User: Which surface does this binder cover? The target is a predicted TPR-containing methyltransferase from Eubacteriales, possibly a single domain of it.

Target: MLDMYLVEKEYKRNIKEAISNLKKNNFEVALDYIHKAMFRNDSSGEVHNLLGIYYEKKGDLNMAGKHYRAAWDLEPTFKAPMNNLQRITSYNYTRTEKYIEYGENFCRELINLDTRKLCINLQLK

Starting minibinder: SEEAQLDSVAKTTLSVLAMFDELSEDLIKEAVEQIVEIELPGLSEGEKKRMRERALKMVTEILAMA

Advisor: It covers the target's first helix, from M1 to K16, and a stretch near the C-terminus, from about R108 to K125. Binder helix 1 spans both, helix 2 lies against target L118 and L122, and helix 3 covers target M1, L2 and Y5. All structures and binding outcomes here are computed, with nothing measured.

User: The first round is S15Y/A18G/A31L. Binder S15 grazes target M4, L110 and I111, A18 rests on target Y5, E8 and K9, and A31 skims target L118 and L122. How does it rank against the start?

Advisor: The start is predicted to bind far more strongly and remains the baseline. Y15 reaches target E8 and L110 and hydrogen-bonds to the R108 backbone, while L31 gains packing. But G18 loses its close fit, and binder M19 and F20 shed contacts. Glycine may weaken the helix, and tyrosine may crowd its neighbours.

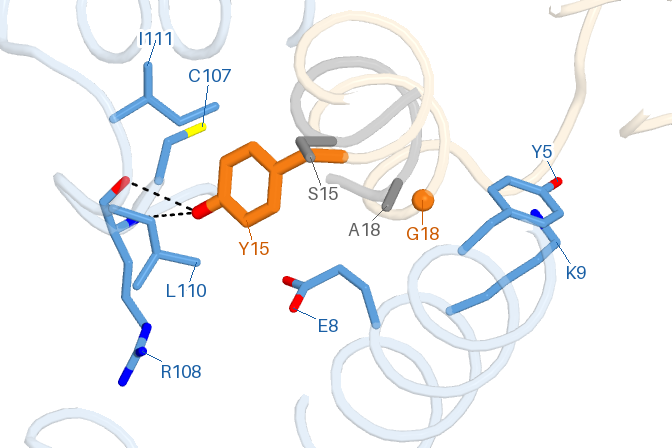
S15Y and A18G near target Y5, E8, R108 and L110, with old side chains gray, new ones orange and target residues blue. In every panel, a dashed line is a polar contact in that particular model; the text goes by what most predictions agree on, which may be fewer bonds.

User: Would S15L/V16I/I62T bind better or worse? S15 makes only glancing contacts, V16 meets target C119, and I62 meets target M1 and L2.

Advisor: Better, by prediction, so it becomes the baseline. L15 lies against target M4, E8, E109 and L110, I16 extends to target L110 and L118, and T62 keeps the same partners. The larger aliphatic side chains probably fill space between the two target segments.

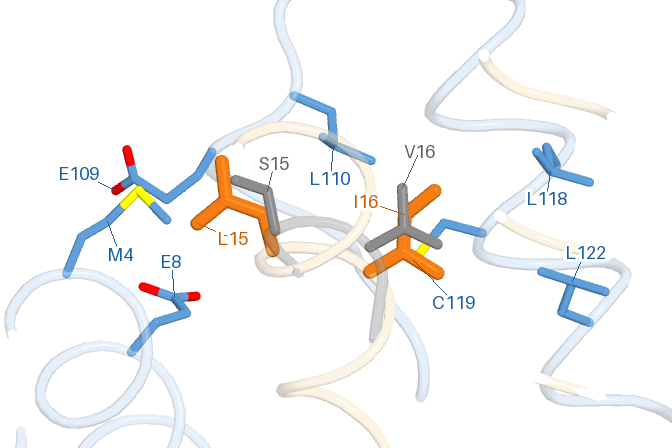
V16I and S15L beside target M4, E8, L110, L118 and C119.

User: Is D21E/L27Q beneficial? D21 forms a salt bridge with target K16, and L27 leans on target L122.

Advisor: It looks inconsequential in the model, and the baseline stands. E21 keeps the bridge and adds a backbone hydrogen bond with target K9, while Q27 only brushes target L122 and K125. Either acid seems to serve at 21.

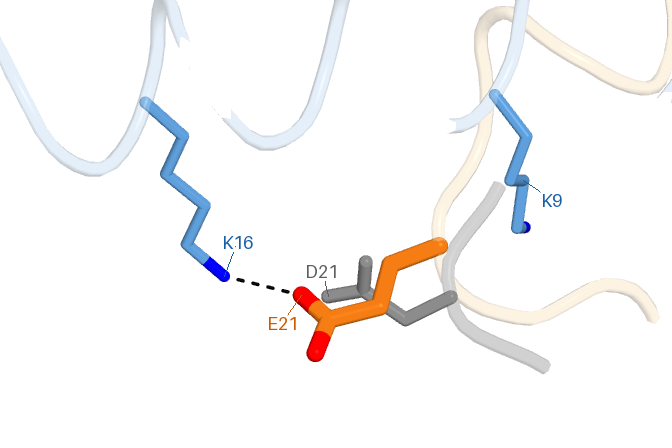
D21E with target K9 and K16.

User: Does L15F/F20S/I38V cost anything? L15 touches target M4, E8, E109 and L110. F20 covers target L122 and Q123, and I38 covers target D114, T115 and L118.

Advisor: Yes, much of the predicted binding, so it is dropped. F15 retains only target E8, V38 only D114, and S20 only the backbone hydrogen bond to K9. Losing nonpolar contact at three places is the likely cause.

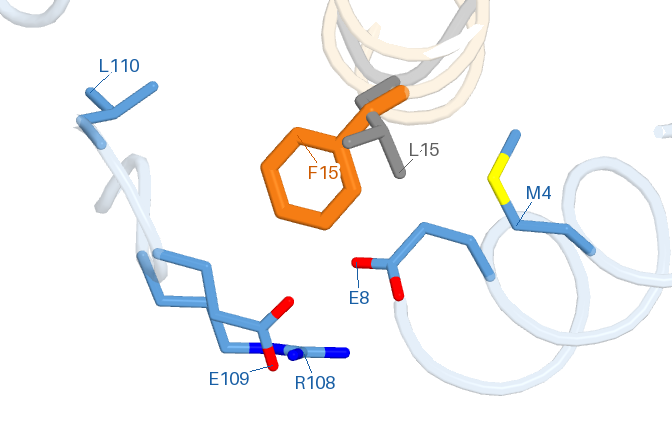
L15F among target M4, E8, E109 and L110.

User: Is T12S/I38K/M65F a help, a hindrance or neither? T12 sits on target T115, I38 on target D114, T115 and L118, and M65 on target L2.

Advisor: A predicted hindrance, and it is set aside. S12 and K38 both lose target T115, and F65 hardly reaches target L2. Lysine forms no salt bridge with target D114, so its charge may be uncompensated.

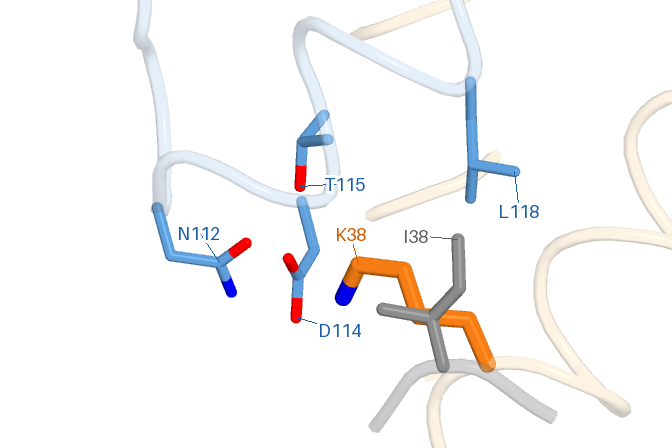
I38K beside target D114, T115 and L118.

User: How does I35V/R50E rank against the baseline? I35 contacts target T115 and L118, while R50, in helix 3, has no lasting target contact.

Advisor: The variant is predicted to be stronger and becomes the baseline. V35 now only skims target L118, and E50 stays off the interface. The contacts don't explain the gain.

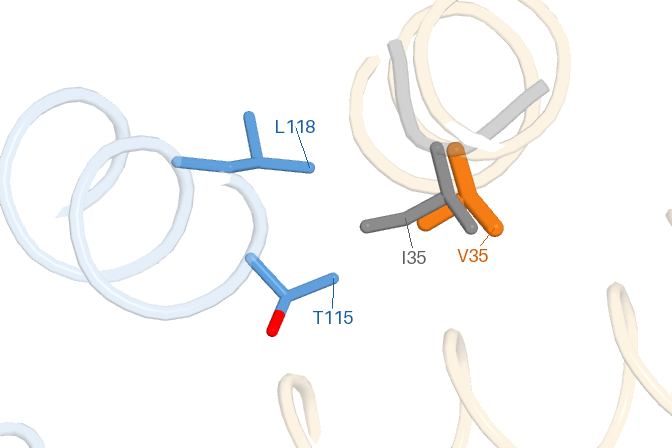
I35V near target T115 and L118.

User: Would I be ordering a better or worse binder with F20M/T62I? F20 lies on target L122 and Q123, and T62 on target M1 and L2.

Advisor: Neither; predicted binding is about the same, so F20 and T62 stay. Both replacements keep those partners, though M20 lacks the backbone hydrogen bond to target K9. Since serine kept that bond in a much weaker variant, nonpolar bulk probably matters more at 20.

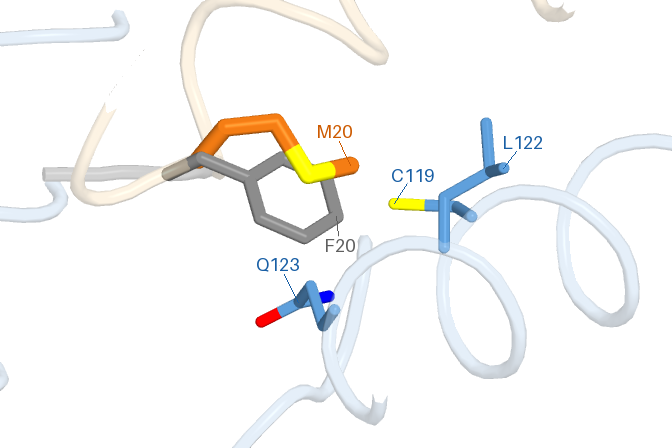
F20M beside target C119, L122 and Q123.

User: Does D7G/L14F/I38F benefit binding? D7 grazes target M1, L14 rests on target M1 and Y5, and I38 on target D114, T115 and L118.

Advisor: No, it is predicted to be severely detrimental and is discarded. The model cannot place this binder reliably, so its contacts are unknown. A helical glycine and two bulky rings could each disturb the fit.

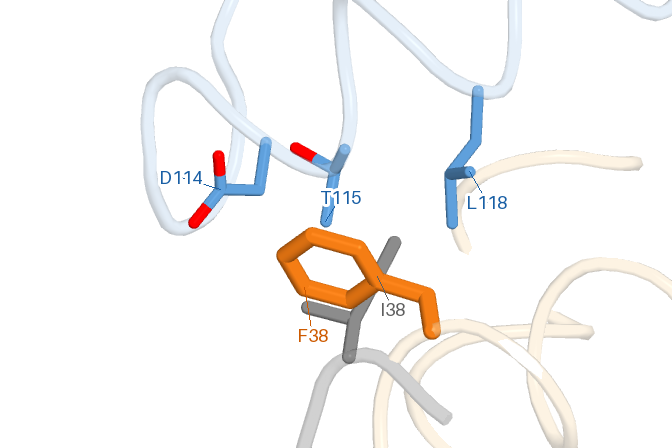
I38F with target D114, T115 and L118.

User: Is there a cost to L17A/L23V/I38M? L17 and L23 each brush target Y5, and I38 holds target D114, T115 and L118.

Advisor: Yes, modelled binding falls, and the baseline holds. M38 misses target L118, V23 leaves the interface, and A17 only grazes target Y5 and K9. Binder A18 also loses target K9. Isoleucine may fit best at 38, though the smaller leucine replacements could also loosen the binder.

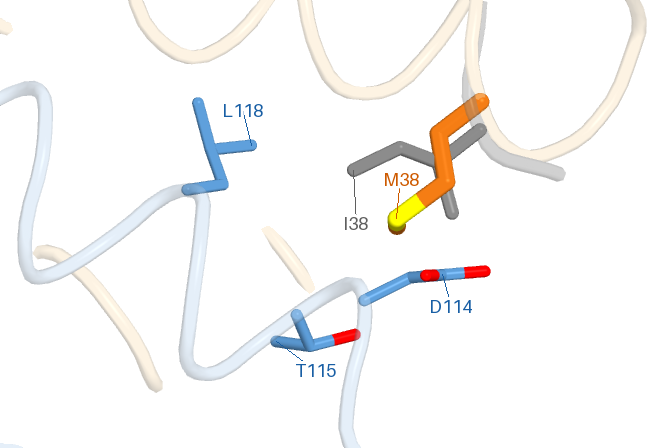
I38M against target D114, T115 and L118.

User: What is the verdict on I38F/L63V/A66F? I38 has those same partners, while L63 and A66 both touch target Y5.

Advisor: A large hindrance in the prediction, so it is not kept. F38 loses target T115, V63 stays on Y5, and F66 moves to target L2 and L6. Binder A10 and M58 lose target M1, and Q34 loses L118, suggesting that the rings displace the binder.

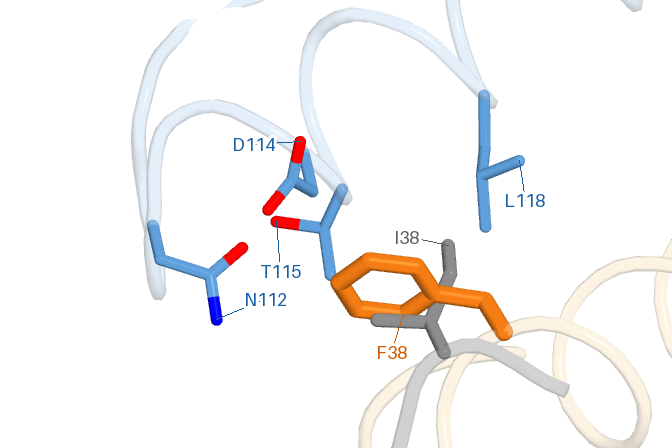
I38F near target N112, D114, T115 and L118.

User: Which ranks higher, K11M/L15F/E30K or the baseline? K11 contacts target M1 and M4, L15 now meets target M4, E8, L110 and I111, and E30 lies on target L122.

Advisor: The baseline is predicted to bind more strongly and stays. M11 and K30 keep their partners, but F15 loses target I111. A flat ring may fit less well than leucine, and K30 may put positive charge near target K125.

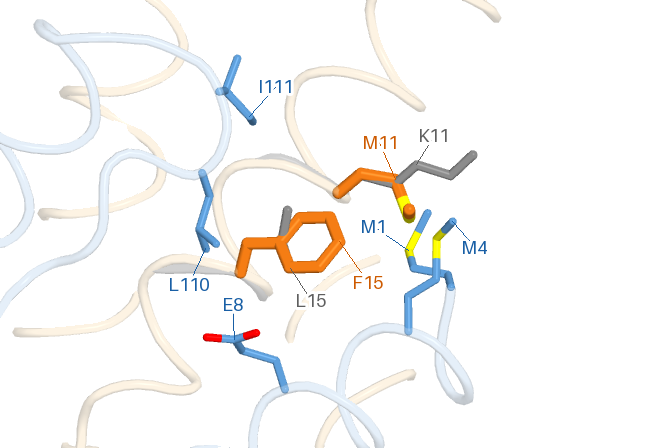
L15F and K11M beside target M1, M4, E8, L110 and I111.

User: Is A18D/E30R/M65F better or worse? A18 nestles against target Y5, E8 and K9, E30 touches target L122, and M65 now skims target L2.

Advisor: Far worse by prediction, with no trustworthy binding arrangement, so it is dropped. Aspartate would plausibly force a charge into a tight spot beside target E8, although the other changes may contribute.

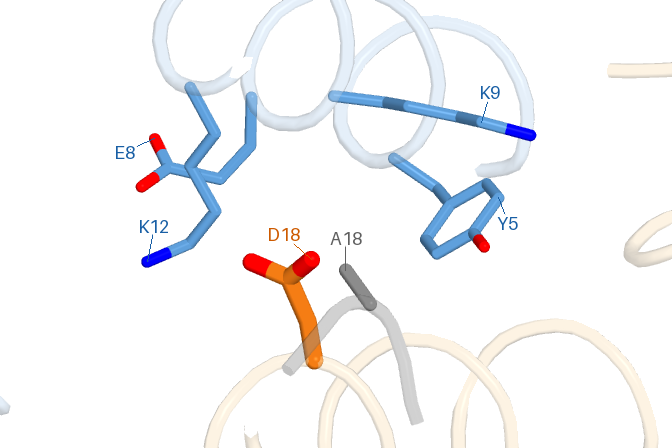
A18D among target Y5, E8, K9 and K12.

User: Can L14N/L15E/A18G count as beneficial? L14 covers target M1 and Y5, L15 spans target M4, E8, L110 and I111, and A18 meets target Y5, E8 and K9.

Advisor: No, the predicted harm is large, and the baseline stands. No dependable complex emerges. The changes remove three nonpolar side chains from helix 1 and probably set a glutamate against target E8.

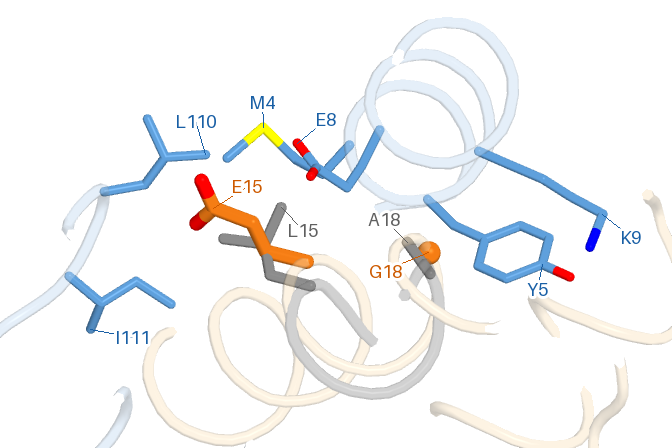
L15E and A18G with target M4, Y5, E8 and L110.

User: Does D21T/L23F cost binding? D21 pairs with target K16, and L23 lightly touches target Y5.

Advisor: Yes, predicted binding drops, so neither change is kept. T21 cannot form the salt bridge, F23 only grazes target Y5 and K9, and binder A18 loses K9. Since glutamate was tolerated at 21, the missing charge is a likely cause.

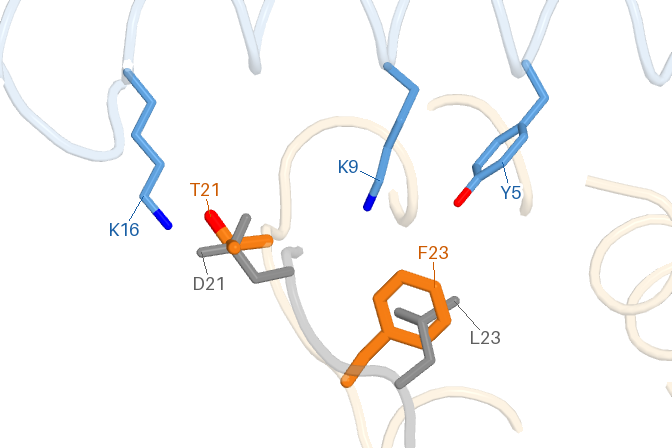
D21T and L23F near target Y5, K9 and K16.

User: Does M19N/E39Q/L43A help or hinder? M19 lies against target K12, N105 and C119, while E39 and L43 make no persistent target contact.

Advisor: It is a predicted help and becomes the baseline. N19 hydrogen-bonds to target K12 and keeps C119, while Q39 and A43 remain off the interface. An amide suits a lysine neighbour and may explain the gain, but indirect effects from the other two are possible.

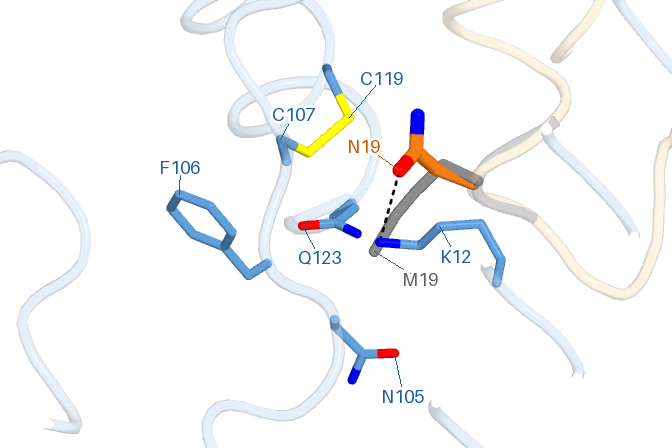
M19N beside target K12, N105 and C119.

User: How does L17P/D21L/V35I compare with the baseline? L17 skims target Y5, D21 bridges to target K16, and V35 skims target L118.

Advisor: The baseline is predicted to be far stronger and is retained. I35 regains packing on target L118, but P17 makes no stable contact, and L21 trades the salt bridge for target L122 and Q123. Binder N19 loses target C119. Proline probably distorts helix 1, compounding the lost charge.

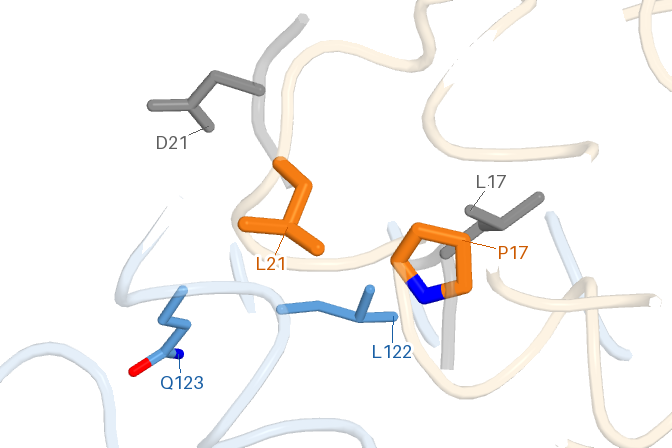
D21L and L17P with target L122 and Q123, the old binder laid onto the new pose.

User: Should I expect better or worse from L14I/L15M/A66R? L14 rests on target M1 and Y5, L15 on target M4, E8, L110 and I111, and A66 on target Y5.

Advisor: Much worse predicted binding, so it is dropped. I14 keeps its partners and R66 hydrogen-bonds to target Y5, but M15 exchanges target L110 and I111 for E109. Losing those nonpolar partners may matter, as may isoleucine's poorer fit in a helix.

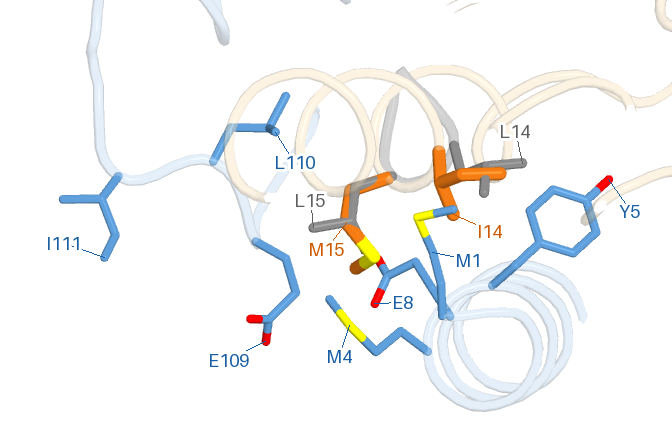
L15M and L14I among target M1, M4, Y5, E109 and L110.

User: Which design is best overall?

Advisor: The one carrying S15L/V16I/M19N/I35V/E39Q/L43A/R50E/I62T. Its interface is confidently modelled, and it is predicted to bind far better than the start.

Its sequence: SEEAQLDSVAKTTLLILANFDELSEDLIKEAVEQVVEIQLPGASEGEKKEMRERALKMVTETLAMA

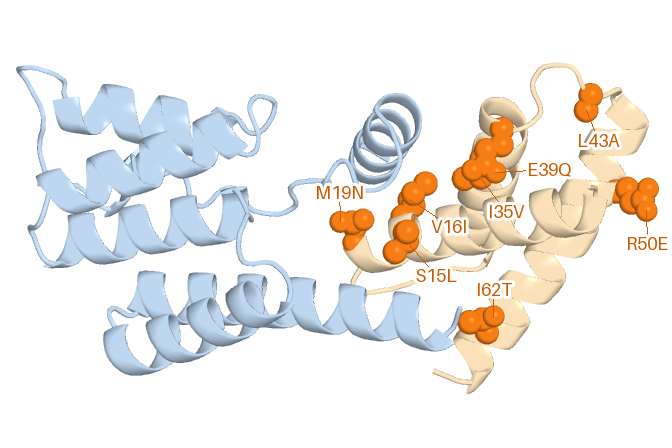
The final complex, with the target pale blue, the binder pale orange and side chains that differ from the start as orange spheres.

User: What does this target want from a binder?

Advisor: Changes always came in groups, so individual preferences are inferences. The predictions favor a closely fitted helix 1, with leucine at 14 on target M1 and Y5, leucine at 15 reaching target M4, L110 and I111, isoleucine at 16 on target L118 and C119, and alanine at 18 against the target's first helix.

They also favor phenylalanine or methionine at 20 over target L122, and isoleucine at 38 across target D114, T115 and L118. The target's lysines suit polar partners: asparagine at 19 for K12, and an acid at 21 for K16. Position 62 accepts threonine or isoleucine.

They disfavor aromatic rings at 15 or 38, glycine or proline within helix 1, acids at 15 or 18 beside target E8, positive charge at 30, serine at 20, and any loss of the negative charge at 21.